# Reading an antibody interface on a thioredoxin family protein

Our target is a thioredoxin family protein from Bacteroidota, and the sequence we use may be just one domain of it.

Target sequence: MEFLTNKNFDQKVLHNEKPVLVEIMTSSCPNCAAFDPIYKATEQANAEKADFFQLNAEDYLSIAKRYKVFGVPTLLYFRHGILVKKKSGIQSQEKMEKSISLIIGFSPEEAAAHEHKSLIQKLFGK

The binder is an antibody Fv, with a heavy chain, HC, and a light chain, LC.

Starting design: VH: EVQLAESGGGLVQPGGSLRLSCAASGFTFDDYWMHWVRQVTGNGLEWVSTIVSPEDTRYSDSVKGRFTVSRENAKNALFLQINGLRAGDTAVYYCARDSPGDYSSLDLWGRGTLVTVSS VL: DIQMTQSPSSLSASLGDRVTITCRASQTIRKFLNWYQQKPGKAPKLLIYGASSLEIGVPSRFSGSGSGTDFTLTISSLQPEDFATYYCQQSYVFTPFTFGQGTRLEIK

In silico complex, binder last:
């Protein structure tokens, strides 16, 4: 499982032609440790469909802040360089695979239309 | 120009309530995590609350259940509703901006607003 | 919570002196330590972030060092405007920040 840094995030995530999953995690997080085998198994089963990364928020908090991630683990889904889904907590392999199947079919315009927004933005159309 | 300004402090009776406000100017308020930090006489600085988004708030154990942090991004405003006040809540209350960097430093502070809980 | 302990609690020094203030964390915080200056009646002001990075506009006589649990703020040549209380603060975890109890620097 490849770890992201501030130096490789743009190329690996934002300029990737495939769906990208990024787990935001920390080294001292019990739920992150519990999620780790599920995330790795999902990567192995879906390696041709999507790229999977981890980002340690203890090291790269600025990236976690960019995507308004406060809790860990949090799973970010990117398509065409756009954050299209954000899920807090442990996710099942089945839920991750369903999300990949949905977003793999997005055009850039569909990805932009599905850009993840805060609850306030959704309610007020921002 | 880039500044934070607190208001709403004052003298209250034990068990009373106040609503503290923080007006932000000169930066894109929605882009930043915001904090409340208080300075209790004789005890230095104490973190009170953090707000990332309307859905993501955190509180110190000493205020949990009594204090509520909120923000109105369209108005560049941060709020702290402080209820069930005790003598130990007497402090200067600061709003502070979290830096965008990896170290989460507090790079901008307001002047503070004094809350005094009478005994 | 991570406890932050500053030493000394207060000190007096002469103009031009080299002054050293220490901060110790109860567990490793790597380099996630920030230093603030607070003058009487004013809000704290960020001096140093990430243990050793100088905030913009802060005089170069201020420096920070350390990692893990032991950190140092140094003023290389004390000036009259450096009379203040200094606080360290850890930012290692997403959970609450904790501050040292402060070090009051007095000019002899």
């Amino acid at each position: 499982m490849e770890f992201l840094t501030n130096k490789n995030f743009d190329q690996k995530v934002l300029h990737n032609e495939k769906p990208v999953l990024v787990e935001i995690m920390t080294s001292s997080c019990p739920n992150c440790a519990a999620f780790d085998p599920i995330y790795k198994a999902t990567e192995q089963a879906n390696a041709e469909k999507a790229d999977f990364f981890q980002l340690n928020a203890e090291d790269y908090l600025s990236i976690a802040k960019r995507y308004k991630v406060f809790g860990v683990p949090t799973l970010l889904y990117f398509r065409h360089g756009i954050l299209v889904k954000k899920k807090s907590g442990i996710q099942s392999q089945e839920k991750m695979e369903k999300s990949i199947s949905l977003i793999i079919g997005f055009s850039p315009e569909e990805a932009a239309a599905h850009e993840h927004k805060s609850l306030i933005q959704k309610l007020f159309g921002k | 120009e880039v500044q934070l300004a607190e208001s709403g402090g004052g003298l209250v009776q034990p068990g009373g309530s106040l609503r503290l406000s923080c007006a932000a100017s000169g930066f894109t308020f929605d882009d930043y995590w915001m904090h409340w930090v208080r300075q209790v006489t004789g005890n230095g600085l104490e973190w009170v609350s953090t707000i990332v988004s309307p859905e993501d708030t955190r509180y110190s154990d000493s205020v949990k259940g009594r204090f509520t942090v909120s923000r109105e991004n369209a108005k560049n405003a941060l709020f702290l509703q402080i209820n069930g006040l005790r003598a130990g809540d007497t402090a200067v209350y600061y709003c502070a901006r979290d830096s965008p960097g990896d170290y989460s430093s507090l790079d901008l502070w307001g002047r503070g607003t004094l809350v005094t809980v009478s005994s | 919570d991570i406890q932050m302990t500053q030493s000394p609690s207060s000190l007096s020094a002469s103009l031009g002196d080299r002054v050293t203030i220490t901060c110790r964390a109860s567990q490793t915080i790597r380099k996630f330590l920030n230093w603030y200056q607070q003058k009487p009646g004013k809000a704290p002001k960020l001096l140093i972030y990430g243990a050793s990075s100088l905030e913009i506009g802060v005089p170069s006589r201020f420096s920070g060092s350390g990692s893990g649990t032991d950190f140092t703020l140094t003023i290389s040549s004390l000036q009259p405007e450096d009379f203040a209380t200094y606080y360290c603060q850890q930012s290692y975890v997403f959970t609450p920040f904790t501050f040292g109890q402060g070090t009051r620097l007095e000019i002899k």

The site centres on target residues 57 to 72. It begins with a loop carrying the acidic E58 and D59, passes through a helix bearing L61, S62 and K65, and ends in a loop with K68 and the exposed ring of F70. Binder residues always carry HC or LC here, numbered sequentially along each chain, and residues without a prefix belong to the target.

Every structure we discuss is computed, and every verdict rests on a prediction of the interface, with no affinity measured.

At the start, HC D30 pairs with K68, HC D98 with K65, and LC R30 with D59. HC W33, HC V52, HC R58 and LC F94 gather around F70, while HC D102 hydrogen-bonds to the start of the helix. A script chooses the mutations, and we compare each variant with the baseline, meaning the best design so far.

## Variant 1: HC D56N and HC S99T

We begin with HC D56N and HC S99T, and the pair comes out behind in the prediction. HC D56, in CDR-H2, has no lasting contact with the target, while HC S99, in CDR-H3, makes a backbone hydrogen bond to K65. One mutation removes a charge and the other adds a methyl group. The variant cannot be placed reliably on the target, so we have no new contacts to read, and this comparison alone cannot separate the two.

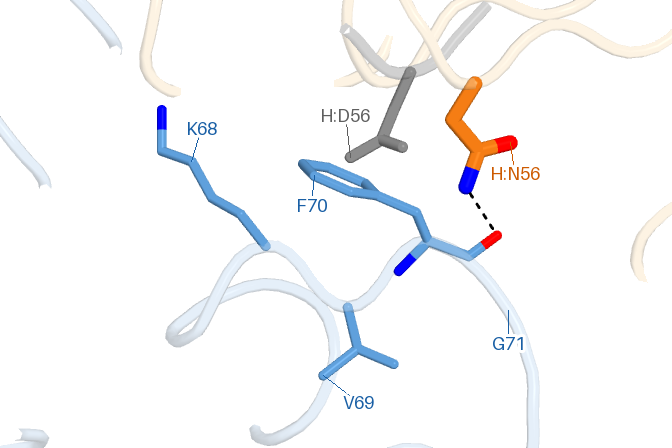
HC D56N near K68, V69, F70 and G71, with the old side chain in gray, the new one in orange and target residues in blue. In every panel, a dashed line is a polar contact in that particular model; the text counts only contacts that most of the models share.

## Variant 2: HC D56N

On its own, HC D56N also comes out behind, again with an uncertain binding position. So the asparagine is enough to do harm without the threonine. Why should a residue with no regular partner matter? Its negative charge may suit the neighbourhood of K68, or help organise its own loop, but the contacts don't tell us.

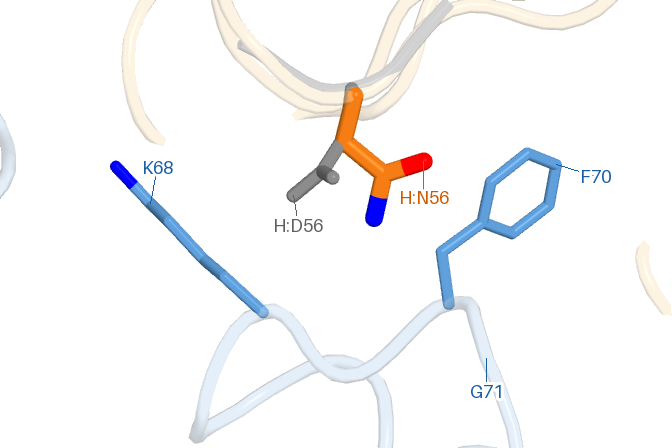
HC D56N near K68, F70 and G71, with the variant laid onto the earlier design's pose.

## Variant 3: HC P100G and LC F94R

With HC P100G and LC F94R, the prediction falls far behind. HC P100 only grazes S62 and K65, whereas LC F94, in CDR-L3, lies against L61 and F70. No dependable arrangement emerges for the variant. Glycine could loosen a loop that proline holds in shape, and arginine brings charge to a hydrophobic patch, so either is a plausible cause.

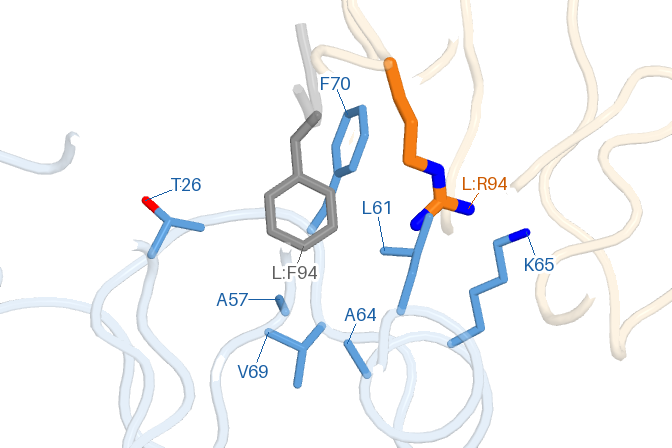
LC F94R among T26, A57, L61, K65 and F70, with the variant overlaid on the earlier pose.

## Variant 4: HC D56W and LC F94L

HC D56W together with LC F94L lands far behind the baseline, and the docking becomes uncertain. Leucine keeps LC position 94 hydrophobic but gives up the flat ring that meets L61 and F70. Tryptophan, meanwhile, replaces a small acid with a very large side chain. Since HC position 56 has already proved sensitive, we can't pin this on leucine.

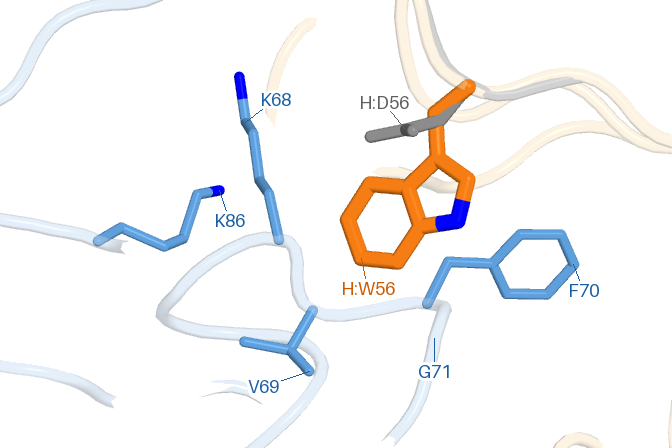
HC D56W near K68, F70, G71 and K86, with the variant superimposed on the earlier pose.

## Variant 5: HC D30S

The single mutation HC D30S comes out behind. In the baseline, this CDR-H1 aspartate forms a salt bridge with K68. Serine is shorter and neutral, so it cannot supply that pairing, and the model no longer settles on a clear complex. The natural inference is that this charge pair helps hold the heavy chain on the site.

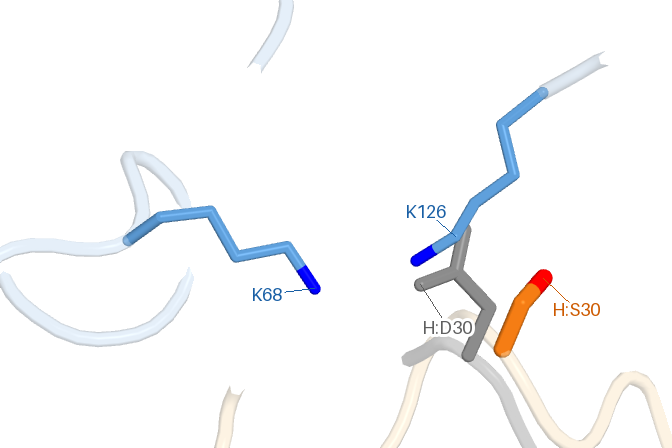
HC D30S with the target's K68 and K126.

## Variant 6: HC S104F and LC R30N

Next come HC S104F and LC R30N, which finish far behind in the prediction. HC S104 sits just at the edge of L61 and K65, where a phenyl ring may not fit. LC R30, in CDR-L1, makes the salt bridge to D59, which neutral asparagine cannot reproduce. Without a trustworthy structure, crowding and lost charge both remain possible explanations.

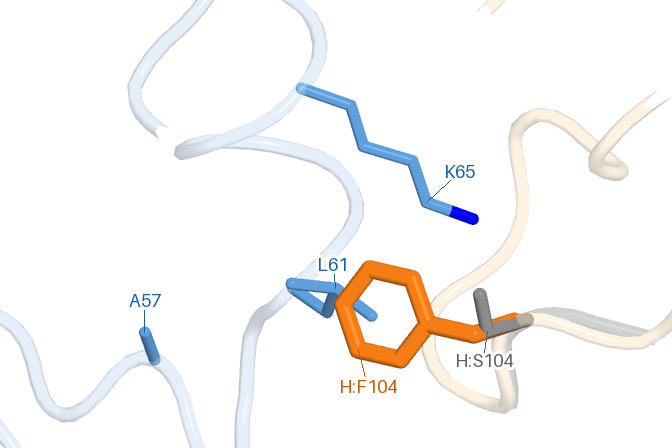
HC S104F beside A57, L61 and K65, with the variant laid onto the earlier pose.

## Variant 7: HC P54F and HC E55F

Two neighbouring mutations, HC P54F and HC E55F, put the design far behind. In the baseline, HC P54 rests on I120 and HC E55 brushes L119, both near the target's C terminus. Aromatic rings might seem good partners for those residues, yet the binder's placement becomes unreliable. Perhaps CDR-H2 cannot absorb so much bulk while losing both a proline and a charge.

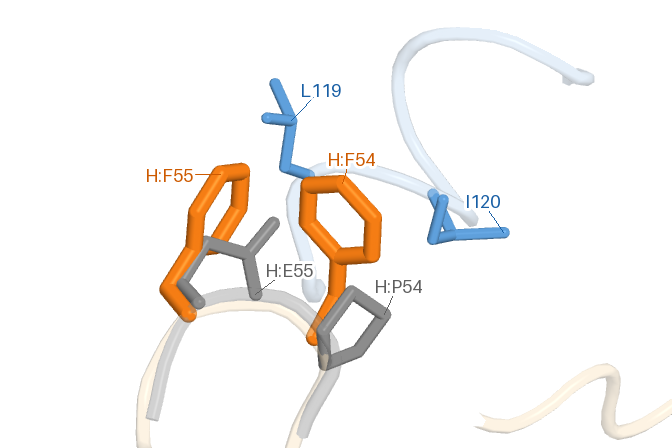
HC P54F and HC E55F next to L119 and I120, with the variant overlaid on the earlier pose.

## Variant 8: LC F94Y

For LC F94Y, the predicted result is far behind the baseline. This is an instructive case, because the only addition is a hydroxyl on the ring that contacts L61 and F70, and it is enough to leave the complex unresolved. We can infer a snug, nonpolar space, where a hydroxyl either clashes or is buried without a partner.

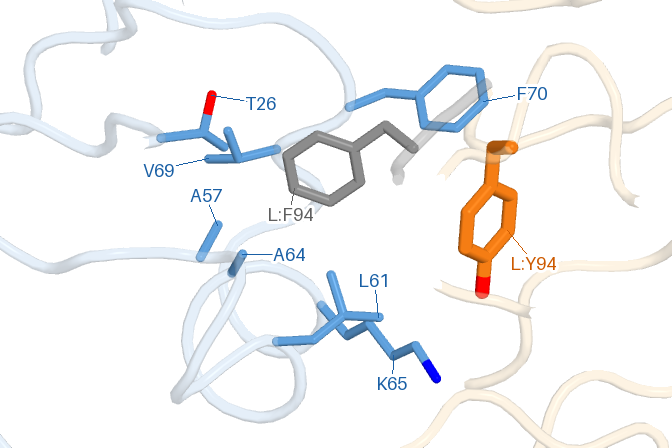
LC F94Y among T26, A57, L61, V69 and F70, with the variant superimposed on the earlier pose.

## Variant 9: HC S99Q and LC F94H

Combining HC S99Q with LC F94H leaves us behind, with no firm placement to inspect. Histidine offers L61 and F70 a more polar ring, which would fit our reading of tyrosine. But glutamine also adds length where HC S99 bonds to K65, so the blame may be shared.

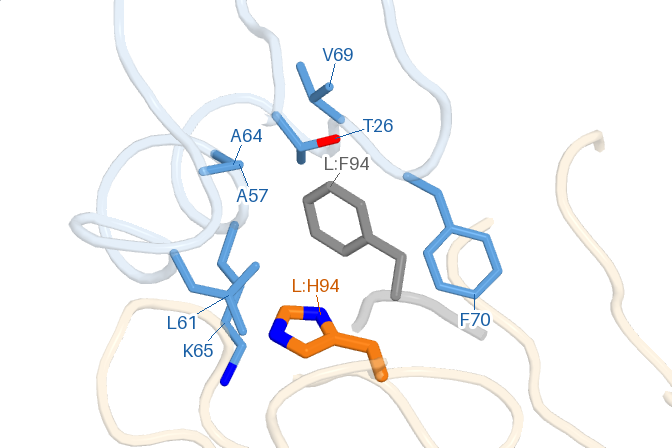
LC F94H near T26, A57, L61, V69 and F70, with the variant laid onto the earlier pose.

## Variant 10: LC P96L

LC P96L comes out ahead in the prediction and becomes the new baseline. Neither proline nor leucine at this CDR-L3 position keeps a contact with the target, so the effect is presumably indirect. Replacing proline frees the backbone, which may let the loop present LC F94 differently. In the new model, that ring reaches T26 and A57 as well as L61 and F70, and HC D56 now lies against F70.

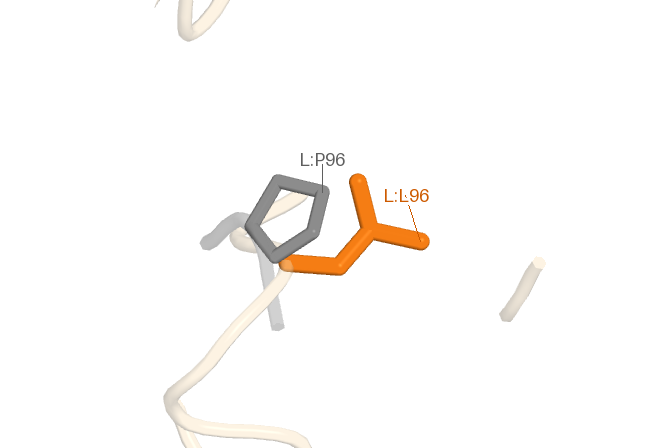
LC P96L, with no target residue close enough to be drawn.

## Variant 11: HC D56S and HC D102L

On this baseline, HC D56S with HC D102L drops far behind. HC D102 normally leans on Y60 and hydrogen-bonds to the backbone of L61 and S62, as well as to the S62 side chain. An aspartate is well suited to the exposed backbone amides at the start of a helix, and leucine cannot accept those bonds. That may be why the docking turns uncertain, although serine also alters the HC position 56 contact with F70.

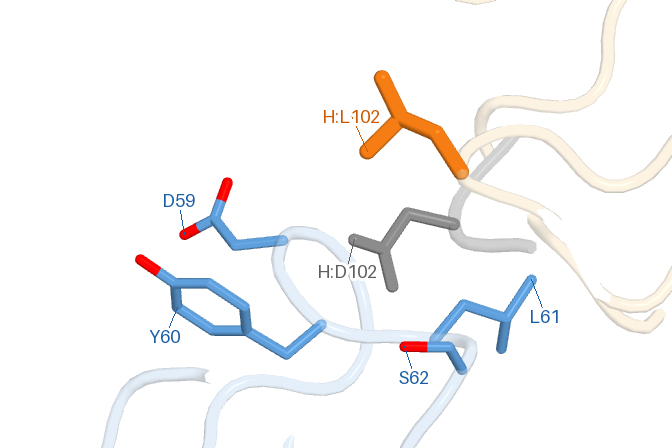
HC D102L beside D59, Y60, L61 and S62, with the variant overlaid on the earlier pose.

## Variant 12: HC S99N and HC G101H

The pair HC S99N and HC G101H comes out far behind. Both original residues make backbone hydrogen bonds to K65. A mutation keeps the backbone atoms, but a larger side chain can push them out of position, and glycine allows turns that other residues resist. A distorted CDR-H3 is a reasonable guess, though the model is too uncertain to show it.

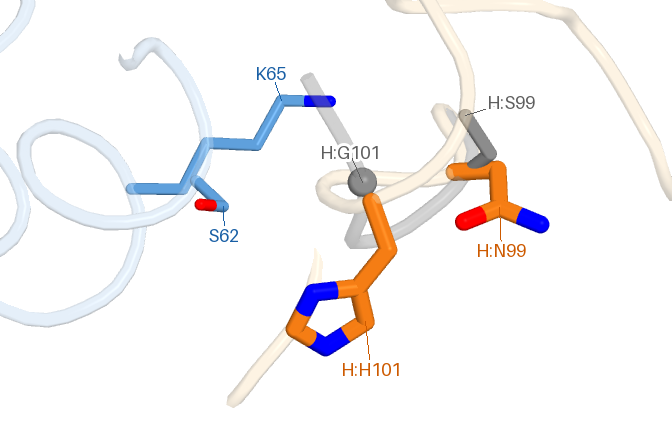
HC G101H and HC S99N near S62 and K65, with the variant superimposed on the earlier pose.

## Variant 13: HC S99T and LC F94M

With HC S99T and LC F94M, the design moves far ahead in the prediction, and we carry both forward. HC T99 keeps the backbone bond to K65. LC M94, flexible and nonpolar, stays on F70 and reaches V72, giving up the ring's contacts with T26, A57 and L61.

The surroundings shift too. HC S104 gains a hydrogen bond to K65 as HC G101 loses its own. LC V93 settles against E58 and L61, while HC W33 leaves L61 and LC T95 leaves F70. Threonine's branched side chain may steady CDR-H3, but this variant cannot divide the credit. Notice that HC S99T also appears in variant 1, where HC D56N could have masked any benefit.

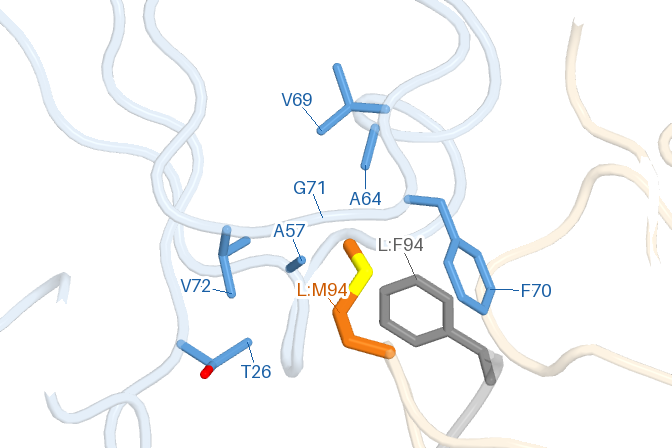
LC F94M among T26, A57, F70, G71 and V72, with the old binder laid onto the new pose.

## Variant 14: LC Y92R

LC Y92R comes out behind the new baseline. The tyrosine hydrogen-bonds to E58, and arginine replaces that bond with a salt bridge and some packing on the same residue. That sounds attractive, but across the interface HC S104 loses its bond to K65. An exposed salt bridge competes with water, and here it apparently fails to repay what is given up.

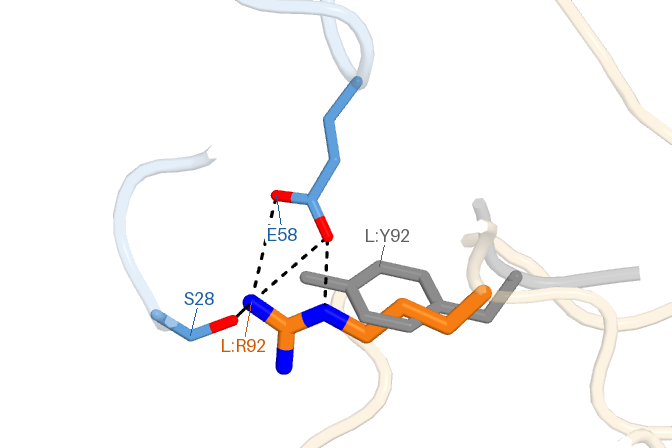
LC Y92R with the target's S28 and E58.

## Variant 15: LC F97W

The prediction for LC F97W is about level, so the baseline stays as it is. Neither ring holds a contact with the target. Nearby, LC R30 picks up packing on E58 and LC M94 on G71, but those additions bring no clear advantage.

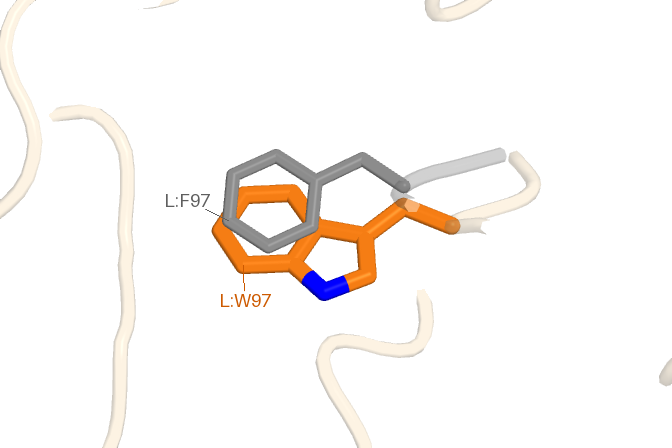
LC F97W, with no target residue near enough to appear.

## Variant 16: LC M94F and LC F97W

Pairing LC M94F with LC F97W brings the design out ahead, and both are kept. The restored phenylalanine holds on to F70 and V72 and also covers T26, A57 and G71. LC W97 still has no lasting target contact, and LC R30 again packs on E58. Because tryptophan alone changes little, the gain probably comes from the broad ring at LC position 94, at least with tryptophan present. That also suggests methionine was not the main reason for the jump in variant 13.

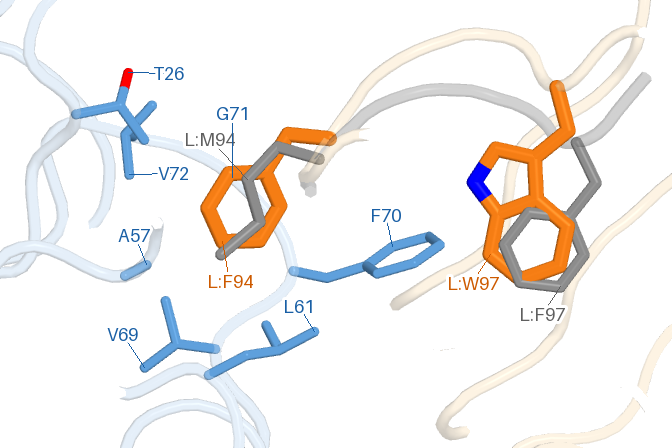
LC M94F and LC F97W, with T26, A57, L61, V69, F70, G71 and V72 of the target.

## What the target wants from a binder

Variant 16 is our best design, far ahead of the start and with a confidently predicted interface. Its net mutations are HC S99T, LC P96L and LC F97W.

Final design: VH: EVQLAESGGGLVQPGGSLRLSCAASGFTFDDYWMHWVRQVTGNGLEWVSTIVSPEDTRYSDSVKGRFTVSRENAKNALFLQINGLRAGDTAVYYCARDTPGDYSSLDLWGRGTLVTVSS VL: DIQMTQSPSSLSASLGDRVTITCRASQTIRKFLNWYQQKPGKAPKLLIYGASSLEIGVPSRFSGSGSGTDFTLTISSLQPEDFATYYCQQSYVFTLWTFGQGTRLEIK

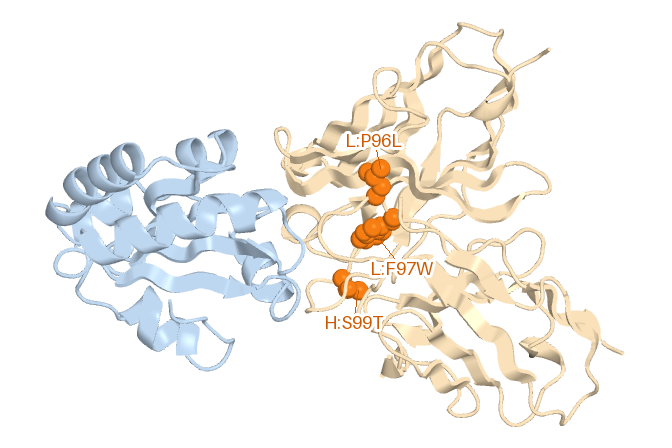
The whole final complex, with the target in pale blue, the binder in pale orange and side chains that differ from the start as orange spheres.

The predictions favor a close-fitting surround for F70, supplied by HC W33, HC T50, HC V52, HC D56, HC R58 and LC F94. LC position 94 does best with a nonpolar side chain, preferably phenylalanine, and behind it LC position 96 prefers leucine to proline.

Around that core, the favored design keeps complementary charges: HC D30 for K68, HC D98 for K65, and LC R30 for E58 and D59. It offers HC D102 to the start of the helix, LC Y92 to E58, and the small HC T99 and HC S104 to K65. Several of these were changed only in pairs, and HC D98 never, so their individual importance is less certain.

The predictions argue against removing the acids at HC positions 30 and 56, adding polarity at LC position 94, or trading LC Y92 for arginine. More tentatively, they discourage bulky side chains in the tightly fitted heavy chain loops.